User: The target is a DGQHR domain, with this sequence: MKFAAIKAQMGIWKYYVTTLTFEDISNCVSPIPKEISNSDSYTNLLQRSITDNVENIKEYILKQPERFFNSIVLAIYNGNPKWYELDINVEEYSTYSVGVFEITPGEEIIFPVYGQHRVEGIKKAIIENPDLANEKVPVILIGHQNTSEGKQRTRRLFSTLNRRSF
The starting design is an 84-residue minibinder: MELEMIDDKLVVSIGAKGYTVTIILEEKPGGKHDVVIDITDDDTGEVVNRKEKTVVLKNVGDQDEVTQDSPRVNVTVLAKQLAV

Predicted structure:
């Protein structure tokens, strides 16, 4: 599977800006691991609230023609993900690093650091209405290191992106 | 600039001083990539310059440069495995 992307960096994070179809999300994105999300002991009430939120997102996708999402942030590790970069200089332009991101579905592990309920809502929505499968969502893709230090780094990012703000 | 995937090819289009620069990157068997650079005169619609090269990216981080004469266009192709 290949998709066009723009590569950029903020702080320590190298990231790739792209779009993925709802079908790509459904086929390729796994739930966030508990060790990253740090899920706590509010199991019954919290789980019901999460389920209601996912159902609301599904209904929004199914019923709202003005539907739109902010970017989903996906982490990727394992497999053999590849980036083929073009660095393009035309006399009067600077270009971003643009290129082809390549994955082999089933070999890479991809999970949401931000937008886990949207991912689940998308999966449910295309089951009910397969005509939505080709709709695209904005995606930021980052690398995840499945080491003790890499998991802590990703957990801190998850906390930052999902922090309650006023 | 326009950026899209068409038939597993990356297509990039850049407007520059009355010209359109079109770059097409296609993966070939054996870790090879074909690079086509077309320069089109916007007034006539004719391709006024064309460069084709096959680059061999055997290792992650391999680099090859494809240059074009006018307008001055430099294209560097890098093969990288995602650094985690």
């Amino acid at each position: 599977m290949k998709f066009a992307a723009i590569k950029a960096q903020m702080g320590i994070w190298k990231y790739y800006v792209t779009t993925l179809t709802f079908e790509d999300i459904s086929n390729c994105v796994s739930p966030i691991p508990k060790e990253i999300s740090n899920s706590d002991s509010y199991t019954n009430l919290l789980q019901r609230s999460i389920t209601d939120n996912v159902e609301n997102i599904k209904e929004y996708i199914l019923k709202q023609p003005e539907r739109f999402f902010n970017s989903i942030v996906l982490a990727i590790y394992n497999g053999n993900p590849k980036w083929y970069e073009l660095d393009i200089n035309v006399e009067e332009y600077s270009t971003y690093s643009v290129g082809v991101f390549e994955i082999t579905p089933g070999e890479e592990i991809i999970f949401p650091v931000y937008g886990q309920h949207r991912v689940e809502g998308i999966k449910k929505a295309i089951i009910e209405n397969p005509d939505l499968a080709n709709e695209k969502v904005p995606v930021i893709l980052i690398g995840h290191q499945n080491t003790s230090e890499g998991k802590q780094r990703t957990r801190r990012l998850f906390s930052t992106l999902n922090r309650r703000s006023f | 600039m326009e950026l899209e995937m068409i038939d597993d090819k990356l297509v990039v289009s850049i407007g520059a001083k009355g010209y359109t620069v079109t770059i097409i990157l296609e993966e070939k068997p054996g870790g090879k990539h074909d690079v086509v650079i077309d320069i089109t005169d916007d007034d006539t619609g004719e391709v006024v310059n064309r460069k084709e090269k096959t680059v061999v990216l055997k290792n992650v981080g391999d680099q090859d440069e494809v240059t074009q004469d006018s307008p001055r266009v430099n294209v560097t192709v890098l093969a990288k495995q995602l650094a985690v």
Where do they meet?

Advisor: Mainly along the target strand from W83 to V90. The binder's strand from R72 to K80 pairs with it through backbone hydrogen bonds, while binder L3, M5, L10, V12 and I14 cover a hydrophobic patch that includes target A4, L86, I88, V98 and V100. All structures here are predicted, and every outcome is a computed interface score, unconfirmed by experiment.

User: What happens in the first round, with L10I and V12W?

Advisor: Predicted affinity is far lower. Binder L10 normally rests on target L86, G99 and V100, and V12 on I88, but the variant cannot be placed reliably. Tryptophan may be too bulky here, or isoleucine the wrong shape; the pair cannot be separated.

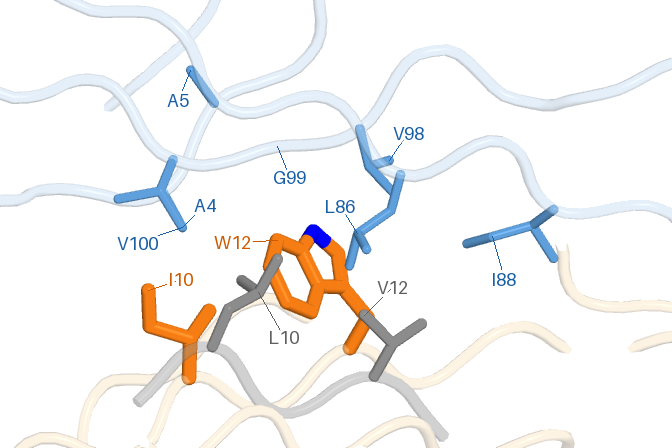
V12W and L10I near target L86, I88 and V100, with old side chains gray, new ones orange and target residues blue. Dashes in these pictures mark polar contacts in a single prediction; only those that persist from model to model count as bonds in the text.

User: What about G15V with T76H?

Advisor: The pair is predicted to be tolerated, with no real gain. V15 loses the glycine's faint contact with target Y93. The binder shifts, and position 76 trades its backbone bond to target D87 for packing against E92. Binder V73 and V75 now pair with target D87 and N89, an alternative alignment that may compensate. The starting design remains the baseline.

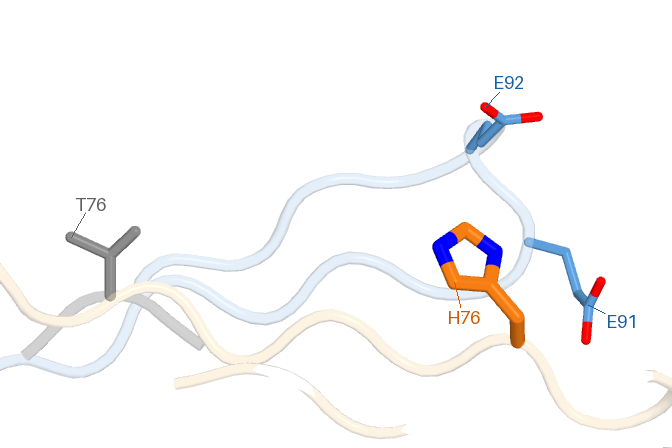
T76H beside target E91 and E92, with the old binder overlaid on the new pose.

User: And L82I?

Advisor: It comes out behind in the prediction. In the binder's terminal loop, L82 nestles against target Y16, P81 and F101 and makes a backbone bond to P81. Isoleucine only grazes V90 and E91, far along the strand, and the pairing with target D87, N89 and E91 is lost. Branching nearer the backbone probably suits that pocket less well.

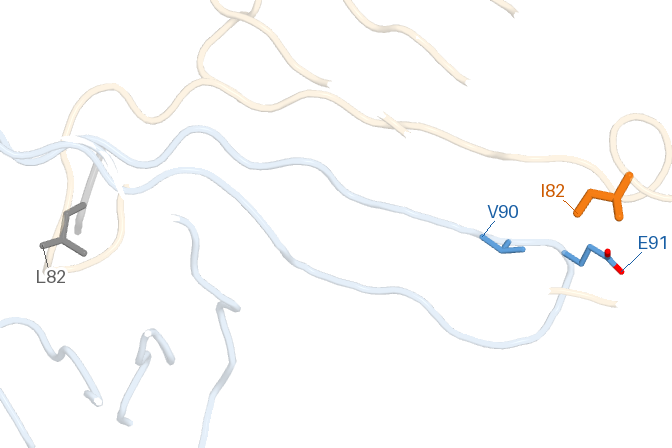
L82I with target V90 and E91, the old binder superimposed on the new pose.

User: How does P71Y fare?

Advisor: Predicted affinity increases, making this the baseline. The loop proline has no lasting target contact, whereas tyrosine packs against target Y84 and forms backbone bonds with W83 and E85. Unlike proline, it has a backbone NH to donate, which may help. The binder moves, giving up its bonds from R72 and N74 to target E91 and N89.

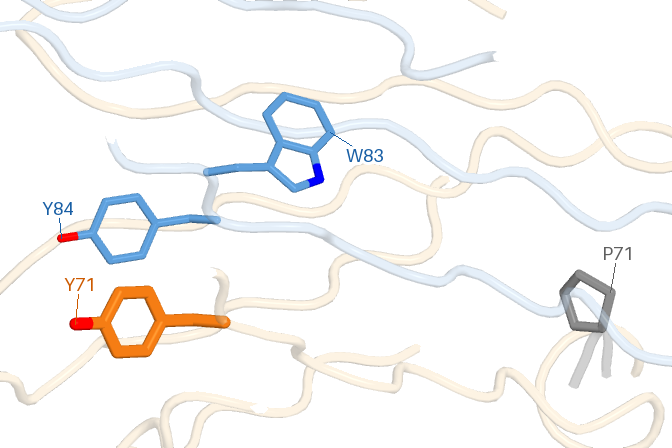
P71Y beside target W83 and Y84, with the old binder overlaid on the new pose.

User: What do V60P and A79K do?

Advisor: Together they are superior by the score, and both join the baseline. Binder position 60 stays clear of the target either way. A79 had a backbone bond to target E91; K79 instead lies against Y84, despite the like charge of target K82 nearby. The original pairing of binder R72, N74 and T76 returns. Lysine's long stem may suit the aromatic ring, or proline may stiffen its loop, but neither can be credited alone.

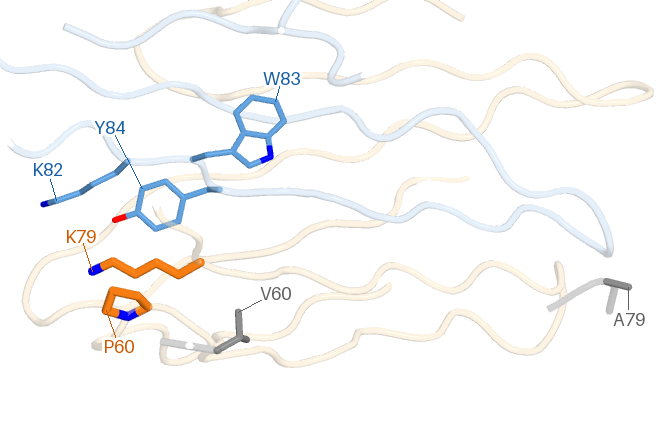
A79K and V60P with target K82, W83 and Y84, the old binder superimposed on the new pose.

User: How about M5Q with R72V?

Advisor: They are predicted to be highly damaging, leaving no trustworthy pose. Binder M5 covers target F3, A4 and V100, a greasy surface that probably suits glutamine poorly. Binder R72 packs and pairs with target E91, and valine lacks its reach and charge. Either change could be responsible.

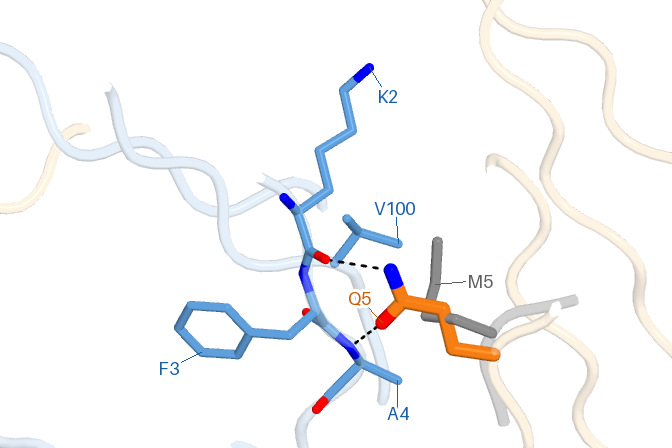
M5Q near target K2, F3, A4 and V100.

User: And L3S with E27R?

Advisor: Predicted affinity decreases sharply, and the binder's placement becomes uncertain. Serine would strip the hydrophobic cover that L3 gives target A4, A5 and V98. Arginine would remove binder E27's repulsion with target E102, but also replace its salt bridge to target K2 with a like-charge pair. Both are plausible costs.

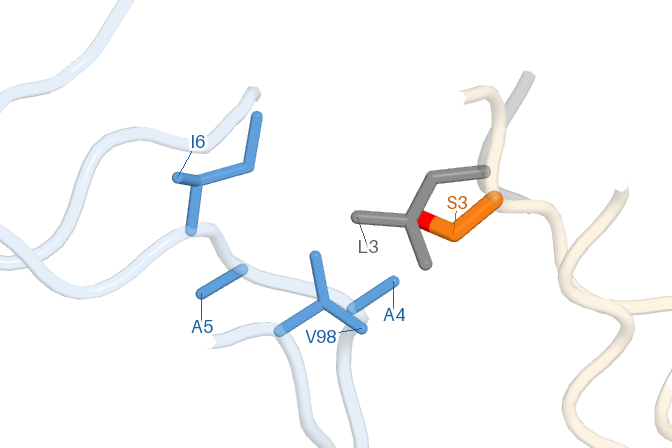
L3S near target A4, A5 and V98, with the variant overlaid on the earlier pose.

User: What does Q63N do?

Advisor: It is inferior by the score. Binder Q63 has no persistent target contact. Asparagine finds a hydrogen bond to target Y16, but in a shifted pose where binder L10 leaves target L86 and the backbone bonds to N89 and E91 break. Those losses seem to outweigh the gain, though the contacts don't explain the move.

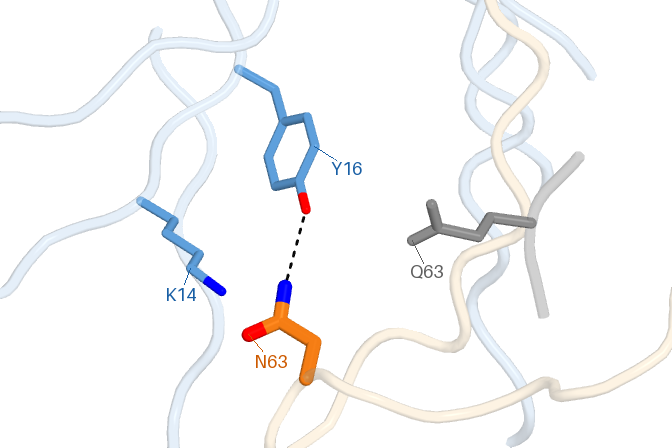
Q63N beside target K14 and Y16, the old binder superimposed on the new pose.

User: What about T67A?

Advisor: Predicted affinity is lower. Threonine sits away from the target, while alanine brushes target P81, K82 and W83. The strand pairing slips, with binder D69 and Y71 taking over from R72, N74 and T76. Threonine favors strands more than alanine does, so it may support the binder's own sheet.

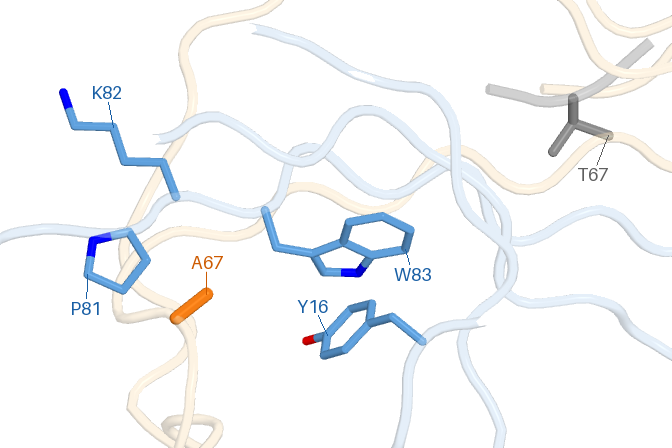
T67A near target P81, K82 and W83, with the old binder overlaid on the new pose.

User: And N74A?

Advisor: It comes out far behind in the prediction, with no dependable pose. Binder N74 pairs with target N89 through its backbone, which alanine could also do, so the contacts don't account for the loss.

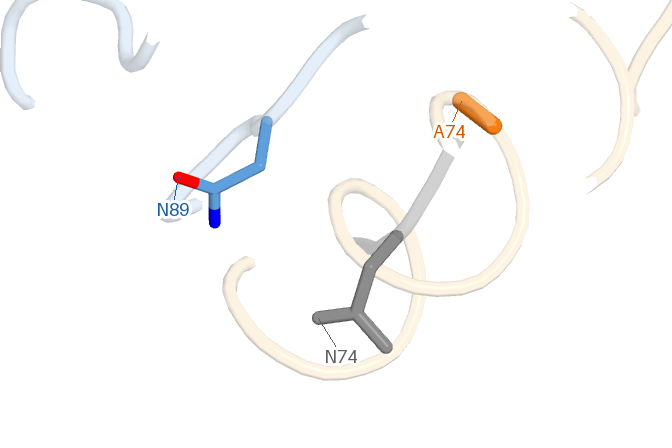
N74A beside target N89, the variant superimposed on the earlier pose.

User: How does L78Y fare?

Advisor: It is predicted to be advantageous and enters the baseline. Tyrosine keeps the leucine's backbone bond to target E85, and adds packing against E85 and D87 and a hydrogen bond to D87. A ring tipped with a hydroxyl seems well suited to this acidic face of the strand.

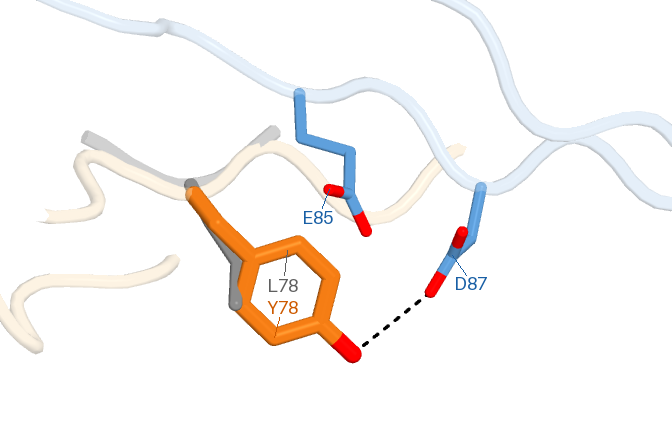
L78Y beside target E85 and D87.

User: What about its neighbor, V77I?

Advisor: Predicted affinity is essentially unchanged, so valine stays. Both side chains lean on target L86, and the extra carbon finds no new partner.

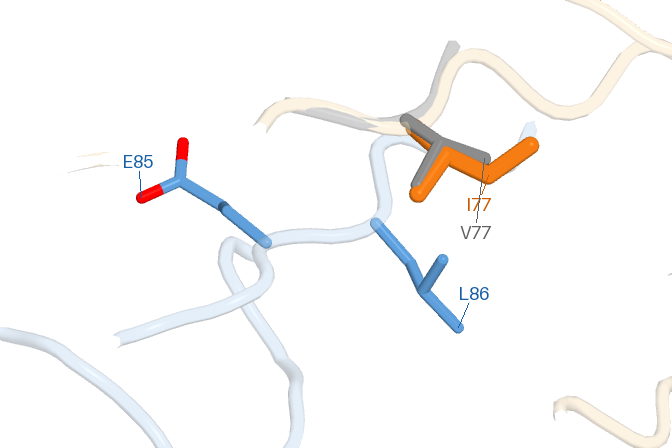
V77I beside target E85 and L86.

User: What does Q68K do?

Advisor: Predicted affinity is much lower. Binder Q68 makes no regular target contact, and lysine merely skims target N80 and P81. The rearranged binder gains a salt bridge from its E65 to target R153, but its V21 and V73 leave target V90, and R72 loses its backbone bond to E91. Losing that end of the interface is the likely cost.

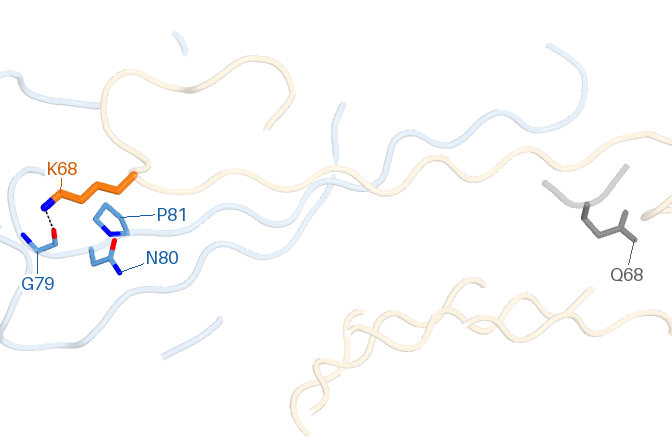
Q68K near target N80 and P81, with the old binder overlaid on the new pose.

User: What happens with T67A now that the baseline has Y78?

Advisor: It is far inferior by the score. Alanine settles against target K82 and W83, where threonine had no stable contact, and the shifted binder loses its packing on target V90 and its backbone bond to E91. Y78 evidently does not protect the pose against this mutation.

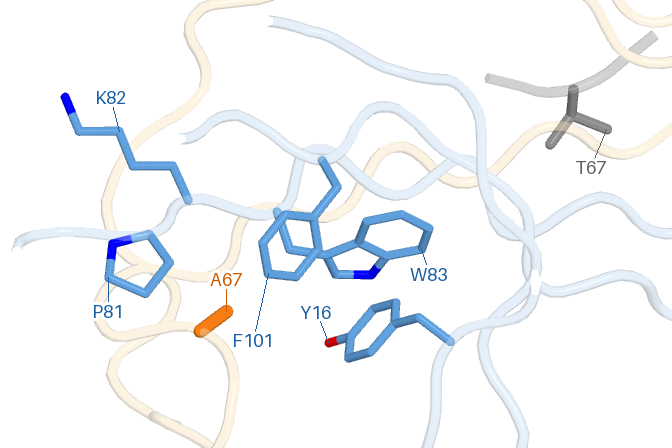
T67A beside target K82 and W83, the old binder superimposed on the new pose.

User: And A16V?

Advisor: It comes out level in the prediction and is not kept. In this binder loop, alanine lightly touches target E91, and valine touches V90 just as lightly. Binder I14 loses its packing on V90, at no apparent overall cost.

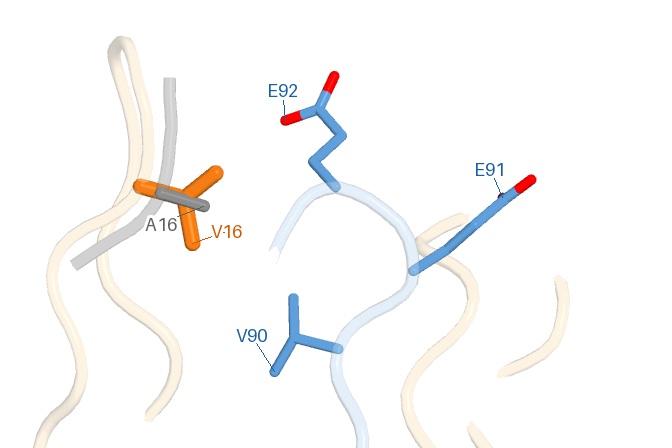
A16V near target V90, E91 and E92.

User: How about D69K?

Advisor: This charge reversal is predicted to be very damaging. The loop aspartate has no consistent target contact. Lysine forms a backbone bond with target W83 as the strand slips, and binder M5, R72 and V73 lose contacts with target K2, E91 and V90, respectively. Why the charge matters is unclear from the contacts.

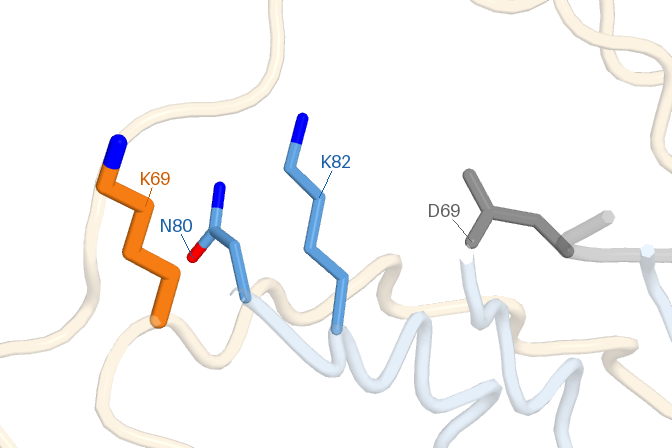
D69K near target N80 and K82, with the old binder overlaid on the new pose.

User: Which design is best overall?

Advisor: The one carrying V60P, P71Y, L78Y and A79K. Its modelled interface is confident, and its predicted affinity is far higher than at the start: MELEMIDDKLVVSIGAKGYTVTIILEEKPGGKHDVVIDITDDDTGEVVNRKEKTVVLKNPGDQDEVTQDSYRVNVTVYKKQLAV

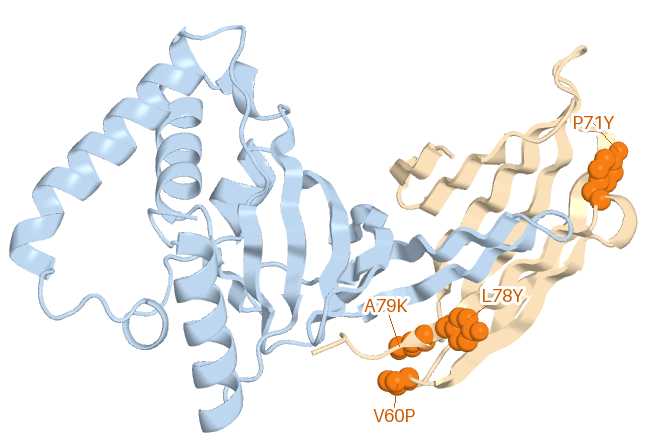
The final complex, target pale blue and binder pale orange, with side chains that differ from the start as orange spheres.

User: So what does this target want from a binder?

Advisor: The predictions favor a strand whose positions 72, 74, 76, 78 and 80 pair with target E91, N89, D87, E85 and W83. Along it, they favor tyrosine at 78 for the acidic face, asparagine over alanine at 74, and valine or isoleucine at 77. Binder R72 and K80 supply salt bridges to target E91 and E85, K79 lies on Y84, and leucine at 82 fills the pocket by target Y16 and F101. Binder Y71 is favored too, although it has no steady contact in the final pose.

Beside the strand, the predictions favor keeping binder L3, M5, L10 and V12 on the hydrophobic patch and E27 near target K2, though these were changed only in paired mutations. They argue against isoleucine at 82, possibly against bulky or polar replacements on the patch, and against Q63N, T67A, Q68K and D69K. Those four lie off the interface, yet each gains contacts while disrupting the strand pairing, so judge a new contact by what it displaces.